Interviewer: The target is a YCII-related domain-containing protein from Bacteroidota: MKRLKLIWDFHGPDAQKTAEHHEIHLKQFIEREKLPLNVTGAEQISDVHSTAFLVVYEDGMIAVRDALKPHRGEWYEG

The starting design is a 90-residue minibinder: SEDAEVRAILDDLLRGIDPRVARRIRRRIRRAFRRNPEFGRQFVRAARRSPRARREFRRAFREQAARGGRDVDADLLINIWRIADDYANQ

Here is the predicted structure of the unmutated complex.
């Protein structure tokens, strides 16, 4: 089954700190909801742009999207 | 039926796109609706209720077609769901 990387973008001088805090929330969400995949991250794109991400299976996308409202998605190959 | 209605809506929204690309988009969207039936219901509601939702759907499909490639991007599914969610319950 295909997997999606659900992505949140954060901008500004505190972007990386915000992304890291969001990833902690994503890990807690995985544990609370007992999601089948435990793949998250926080990535710095620039001094003023960072992302957080969570990987889901395609058939779990809607429930997670509705709960957490990611900004965008990519197919996940990793 | 809902399946026939989804097809009719997609045929309208994909009008003007290269038929080979439109077929790939249609197939991916219909698969997404089988995987997530609420997605299909909200898509139909948004498209029926909102000319603005239909314009946003068309724009998303045209942008996907313009990017090229053999696969439909996952971001299309996220964008179509966002549009559906935004307009189905206005």
């Amino acid at each position: 089954m295909k997997r999606l990387k659900l992505i949140w973008d954060f901008h500004g001088p505190d972007a990386q700190k915000t992304a890291e805090h969001h990833e902690i929330h994503l890990k807690q969400f995985i544990e609370r909801e007992k999601l089948p995949l435990n793949v998250t991250g926080a990535e710095q794109i620039s001094d003023v742009h960072s992302t957080a991400f969570l990987v889901v299976y395609e058939d779990g996308m809607i429930a997670v999207r509705d709960a957490l409202k990611p900004h965008r998605g990519e197919w996940y190959e990793g | 039926s809902e399946d026939a209605e989804v097809r009719a809506i997609l045929d309208d929204l994909l009008r003007g796109i290269d038929p080979r690309v439109a077929r790939r988009i249609r197939r991916r969207i219909r698969r997404a609706f089988r995987r997530n039936p609420e997605f299909g219901r909200q898509f139909v509601r948004a498209a029926r209720r909102s000319p603005r939702a239909r314009r946003e759907f068309r724009r998303a499909f045209r942008e996907q077609a313009a990017r090229g490639g053999r696969d439909v991007d996952a971001d299309l599914l996220i964008n179509i769901w966002r549009i559906a969610d935004d307009y189905a319950n206005q």

How does it sit?

Designer: Mainly through its fifth helix. Binder Ala74, Leu77 and Ile78 cover a patch including target Leu4, Met61 and Trp75, while binder Val72 and Asp75 hydrogen-bond to a target strand. Binder Phe39, Trp81 and Asp85 meet the helix carrying target Ile62 and Arg65, and binder Arg28 pairs with target Glu58. All structures and outcomes here are computed, not measured.

Interviewer: The first step substitutes R31Q/F39N/D75P in the binder. Is predicted binding lower or higher?

Designer: Lower, with no reliable pose. Binder Asp75 hydrogen-bonds backbone to backbone with target Gly73, and proline lacks the amide hydrogen such pairing can require. Removing binder Phe39 from target Met61 and Ile62 may also matter.

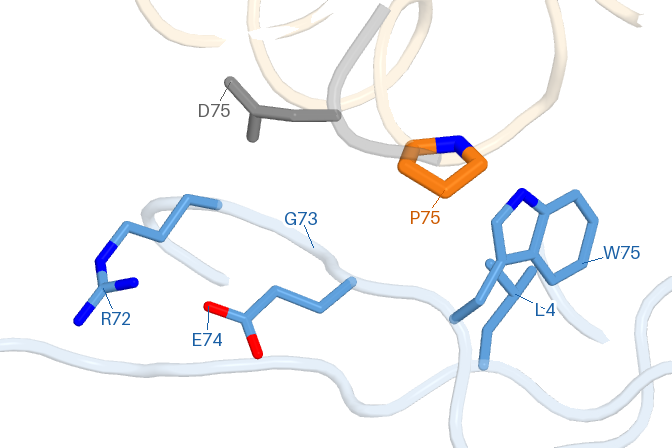
D75P near target Arg72, Gly73 and Trp75, with the old side chain gray, the new one orange and target residues blue. Throughout, dashed lines are the polar contacts of just the one model drawn; a bond that most other predictions lack is treated as absent in the text.

Interviewer: Does N36R/A74H/D75I weaken or strengthen the modelled association?

Designer: It weakens it, leaving the placement uncertain. Histidine may crowd the spot where binder Ala74 meets target Leu4, Glu74 and Trp75, and isoleucine cannot make side-chain hydrogen bonds as binder Asp75 can.

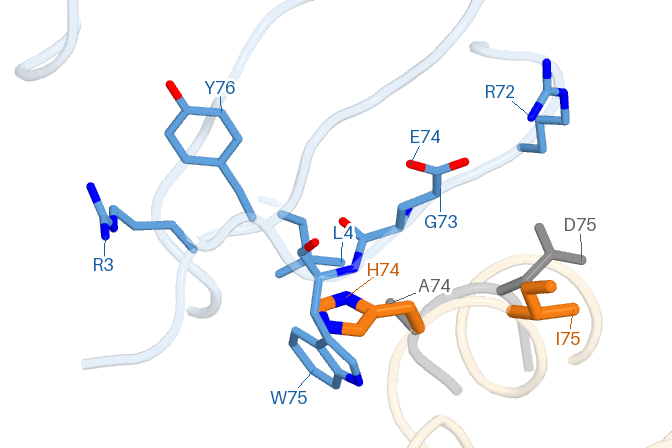
A74H/D75I laid onto the earlier pose, near target Leu4, Arg72 and Trp75.

Interviewer: Does F39W/L77I/R82E show enhanced predicted affinity over the working design?

Designer: No, greatly diminished, without a convincing pose. Binder Phe39 and Leu77 both rest on target Met61, so a larger ring or different branching could spoil the fit. The accompanying charge reversal near target Arg65 prevents singling out either.

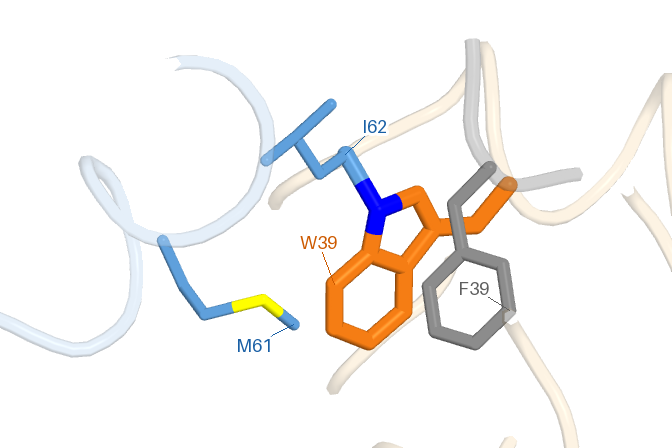
F39W beside target Met61 and Ile62.

Interviewer: Would D73E/I78R likely compromise the hold?

Designer: Yes, severely, and no clear pose is predicted. Binder Asp73 only grazes the target, but Ile78 lies against target Met61 and Arg72. Arginine there would plausibly put a positive charge on a greasy surface, beside another positive charge.

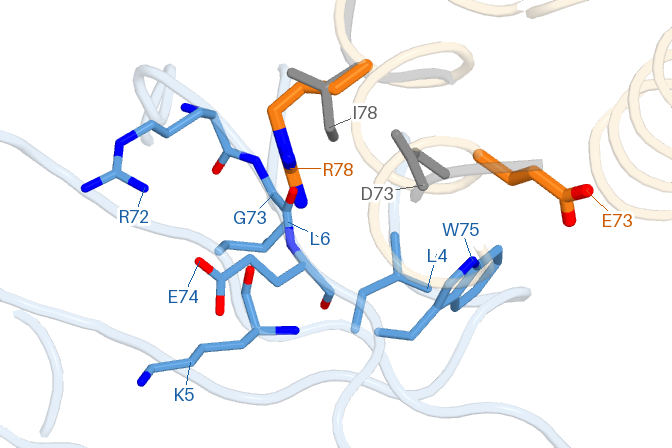
D73E/I78R laid onto the earlier pose, near target Leu6, Arg72 and Trp75.

Interviewer: Is computed binding lower or higher after F39R/L77F/D85S?

Designer: Lower, and the docking is unresolved. Serine cannot keep binder Asp85's salt bridges to target Arg65 and Lys69, while the other substitutions change both charge and shape around target Met61. Any could contribute.

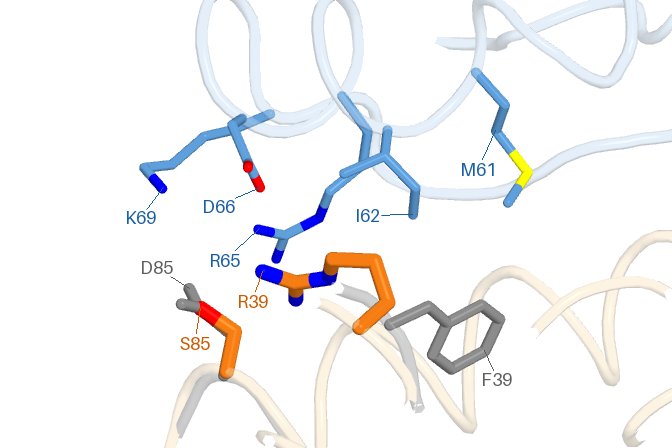
F39R/D85S laid onto the earlier pose, near target Met61, Ile62, Arg65 and Lys69.

Interviewer: Does D73Y/A74Q/D75Y weaken or strengthen the predicted association?

Designer: It weakens it sharply, with no dependable pose. Three consecutive binder residues grow where the chain runs close to target Gly73 and Trp75, so crowding is a reasonable guess.

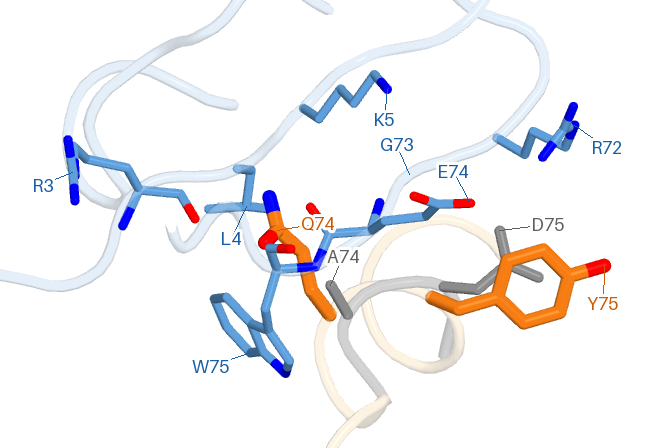
A74Q/D75Y laid onto the earlier pose, near target Leu4, Gly73 and Trp75.

Interviewer: Does R35E enhance the expected affinity?

Designer: Yes, and it becomes the working design. Binder Arg35, in the second helix, only brushes target Met1 and Asp59. Glutamate rests against target Glu58, and binder Asn36 gains contact with target Asp59. Yet like charges now sit together, and binder Asp85 loses its bridge to target Lys69, so the contacts don't readily explain the gain.

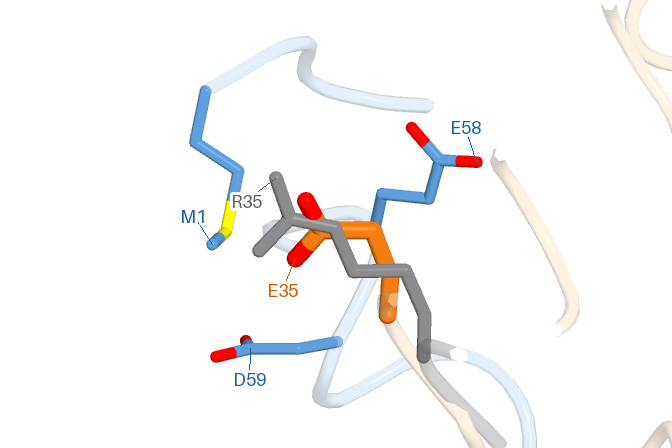
R35E near target Met1, Glu58 and Asp59.

Interviewer: Would A66R/D71N likely compromise the modelled hold?

Designer: Yes, badly, and the pose becomes uncertain. Neither binder residue steadily touches the target beforehand, so contacts offer no explanation. An effect on the loop leading into the binder's fifth helix is conceivable.

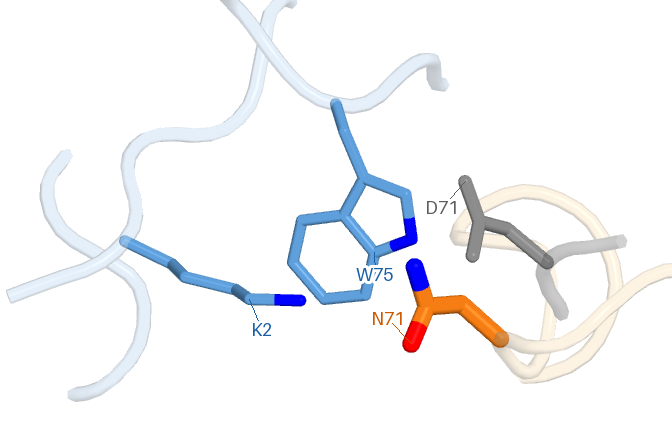
D71N with target Lys2 and Trp75.

Interviewer: Is predicted binding lower or higher after E35R/W81A?

Designer: Much higher, and this is the new working design. Binder Trp81 presses on target Ile62, Arg65 and Asp66, hydrogen-bonding to the last, whereas alanine scarcely reaches them. Binder Arg35 rests on target Asp59, Ile78 regains target Arg72, and Asp85 regains target Lys69. Since E35R restores the starting residue, W81A alone accounts for the gain over the start. Perhaps less bulk lets the helix settle better.

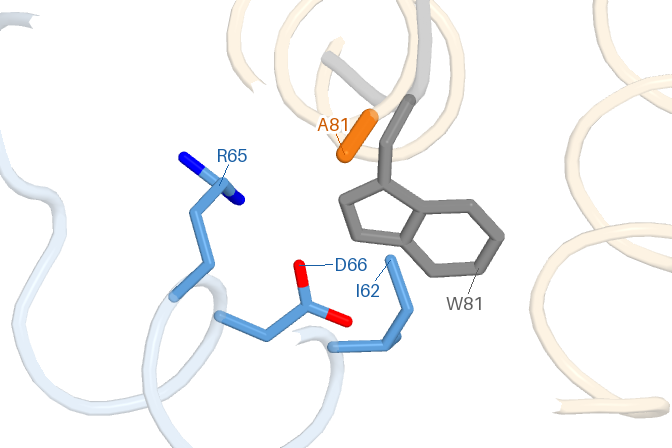
W81A facing target Ile62, Arg65 and Asp66.

Interviewer: Does L77T/A81G weaken or strengthen the computed association?

Designer: It weakens it greatly, and the binder shifts. Binder Leu77's packing on target Met61 and Trp75 gives way to a backbone hydrogen bond with target Arg65, and binder Arg28 loses target Glu58 and Trp75. Threonine offers less hydrophobic surface and glycine tends to loosen helices, so both may contribute.

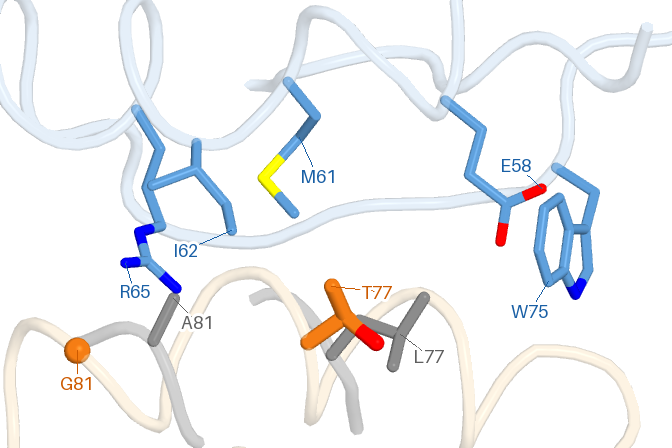
L77T/A81G near target Met61, Arg65 and Trp75.

Interviewer: Does A74S/L77A show enhanced predicted affinity?

Designer: No, it falls steeply, with no trustworthy pose. Both binder positions lie against target Trp75. Serine adds polarity and alanine removes most of the leucine, probably leaving that ring poorly covered.

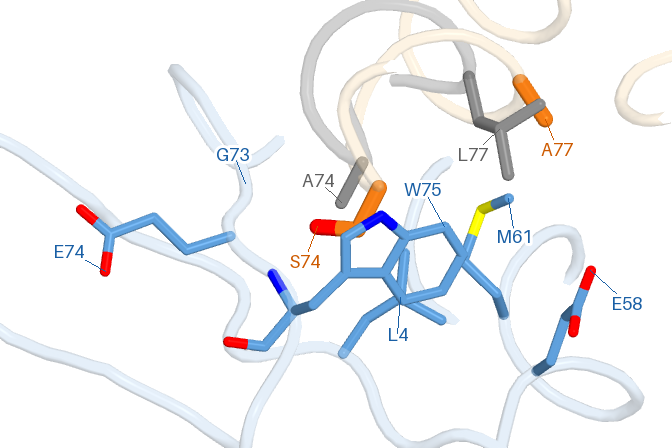
A74S/L77A laid onto the earlier pose, near target Leu4, Met61 and Trp75.

Interviewer: Would R35A/V72L/L77Q likely compromise the hold?

Designer: Yes, heavily, and no settled pose is predicted. A polar amide replaces binder Leu77 on a hydrophobic patch, which seems unfavorable. But binder Arg35, against target Asp59, and Val72, backbone-bonded to target Trp75, change too.

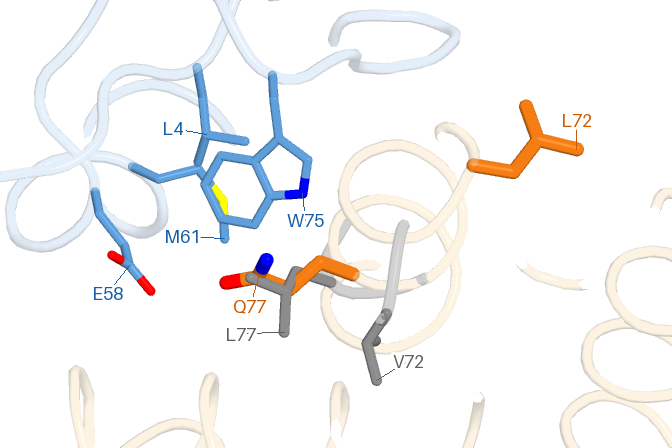
V72L/L77Q near target Leu4, Met61 and Trp75.

Interviewer: Is modelled binding lower or higher after A74E?

Designer: Far lower, with no reliable pose, and here one substitution is responsible. Binder Ala74 nestles against target Leu4, Glu74 and Trp75. Glutamate probably brings too much bulk, plus negative charge beside the target's own glutamate.

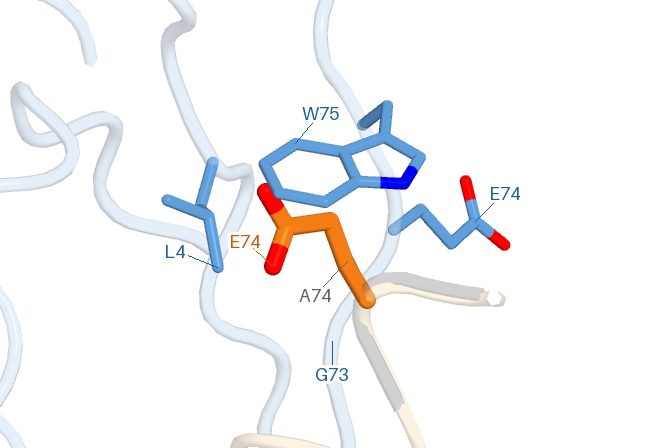
A74E laid onto the earlier pose, near target Leu4, Glu74 and Trp75.

Interviewer: Does N36F/Q42N/A81L weaken or strengthen the predicted association?

Designer: It weakens it considerably, leaving the placement unclear. Binder Asn36, in a loop, hydrogen-bonds to target Glu58's backbone, which a phenylalanine side chain cannot do. Leucine also returns bulk to binder position 81, while Gln42 has little contact to lose.

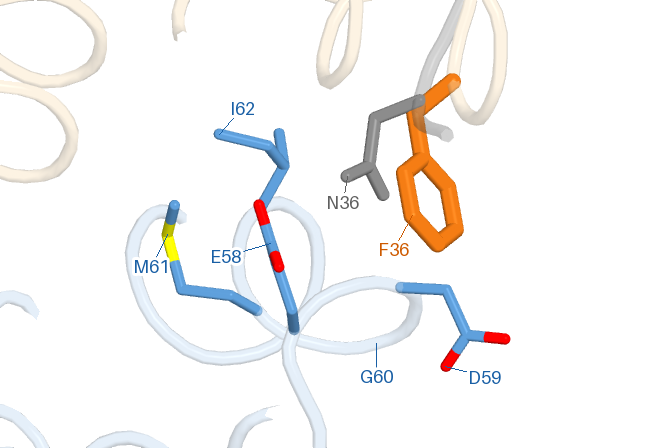
N36F laid onto the earlier pose, near target Glu58, Asp59 and Ile62.

Interviewer: Does A32L/A74I enhance the computed affinity?

Designer: No, it is much diminished, without a credible pose. Isoleucine keeps binder position 74 hydrophobic, hinting that size matters beside target Trp75. However, enlarging binder Ala32, which skims target Glu58, could also be responsible.

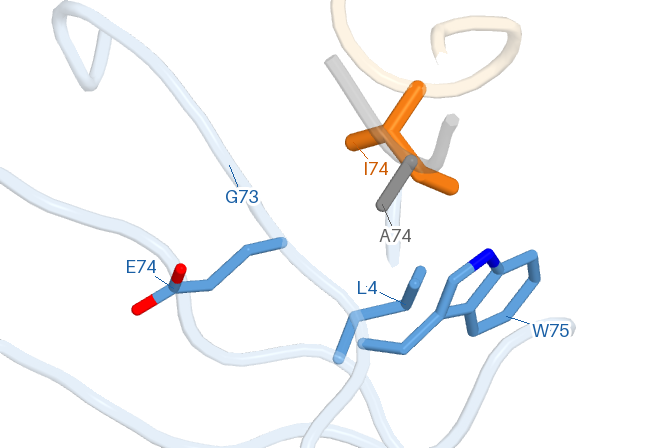
A74I beside target Leu4, Glu74 and Trp75.

Interviewer: Would A66R/D75N/N79Q likely compromise the hold?

Designer: Unlikely; it is predicted to tighten, making this the working design. Binder Asn75 keeps aspartate's contacts with target Arg72 and Gly73. Binder Gln79 reaches target His71's backbone with a hydrogen bond the shorter asparagine lacks, a plausible but unisolated benefit. Binder Arg66 makes no steady contact, and its tolerance here casts suspicion on D71N in the earlier pair.

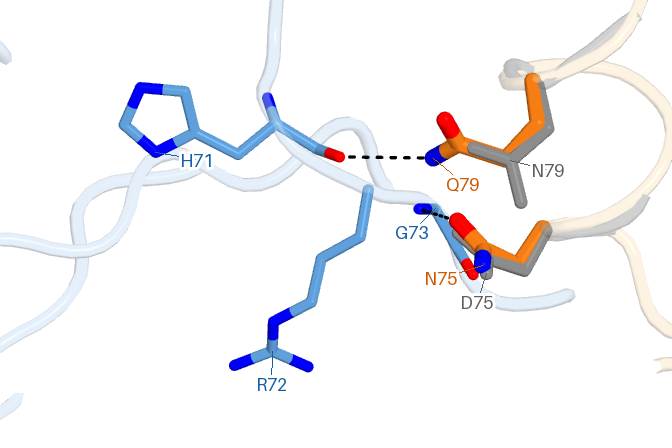
D75N/N79Q along target His71, Arg72 and Gly73.

Interviewer: Is expected binding lower or higher after A32E/A81Q?

Designer: Much lower, with the docking in doubt. Both binder alanines touch the target only lightly. Glutamate may be repelled by target Glu58, and glutamine may crowd the helix carrying target Ile62 and Arg65.

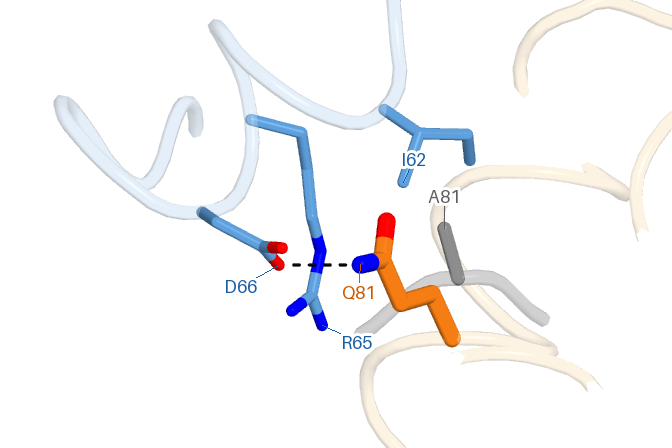
A81Q facing target Ile62, Arg65 and Asp66.

Interviewer: Does R28I/I78M weaken or strengthen the modelled association?

Designer: It weakens it substantially. Binder Arg28 bridges to target Glu58 and leans on target Lys2 and Trp75, while isoleucine makes no steady contact. Binder Met78 keeps its predecessor's partners and adds target Pro70, but binder Val72 loses its backbone bond and Ala74 leaves target Leu4. New salt bridges from binder Arg31 and Arg70 apparently don't compensate, and either substitution could be responsible.

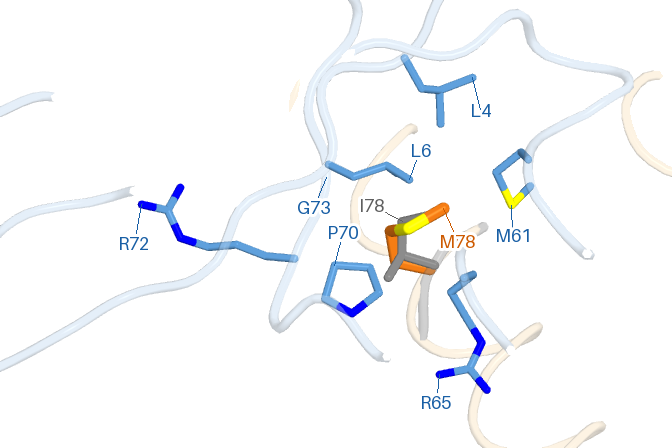
I78M among target Leu6, Met61, Arg65, Pro70 and Arg72.

Interviewer: Does N36Q/R52E/I78V show enhanced predicted affinity over the working design?

Designer: Yes, enhanced, and all three are carried forward. Binder Gln36 keeps the hydrogen bond to target Glu58's backbone and adds one to target Ile62's. Binder Val78 gives up target Leu6 and Met61 but stays on Arg65 and Arg72, and binder Glu52 has no steady contact. Binder Arg35 now forms a salt bridge with target Asp59, and binder Arg82 meets target Arg65. The extra polar bonding may help, though no substitution is isolated.

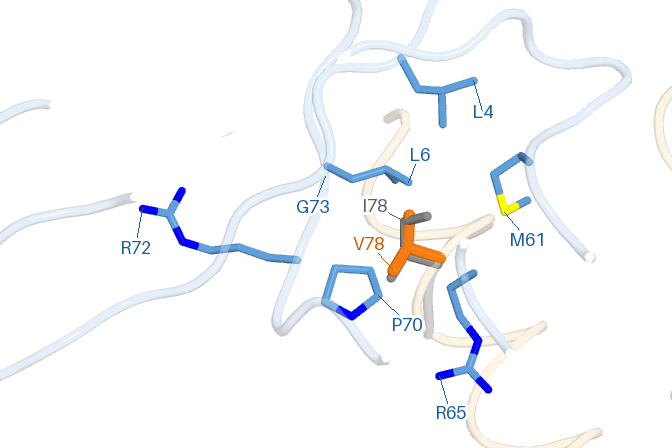
I78V near target Leu6, Met61, Arg65 and Arg72.

Interviewer: Which design comes out best overall?

Designer: That one, with a confident modelled interface and far stronger predicted binding than the start. It carries N36Q/R52E/A66R/D75N/I78V/N79Q/W81A: SEDAEVRAILDDLLRGIDPRVARRIRRRIRRAFRRQPEFGRQFVRAARRSPEARREFRRAFREQARRGGRDVDANLLVQIARIADDYANQ

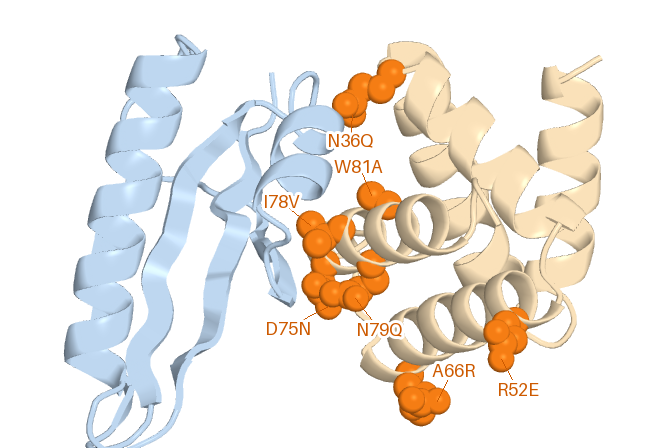
The whole final complex, target pale blue and binder pale orange, with side chains differing from the start as orange spheres.

Interviewer: What does this target want from a binder?

Designer: The predictions favor a close-fitting helix with alanine at binder position 74, against target Leu4 and Trp75, and at 81, facing the target helix. These have the clearest evidence, from A74E and W81A. Mostly combined substitutions suggest keeping binder Leu77 on target Trp75, Phe39 on target Ile62, and a compact hydrophobic residue such as valine at 78.

Around that core, they favor hydrogen bonds to the target's backbone from binder Val72, Asn75, Gln79 and Gln36. The best design also pairs binder Arg28 with target Glu58, Arg35 with target Asp59, and Asp85 with target Arg65 and Lys69, although position 35 accepts glutamate too.

They argue against bulk or charge at binder position 74, large side chains at 81, and shrinking Leu77 or making it polar. More tentatively, they disfavor proline or bulky residues at 75, arginine at 78, and changing binder Asp71. More contact does not always mean better predicted binding here, since the largest gain comes from removing a well-connected tryptophan.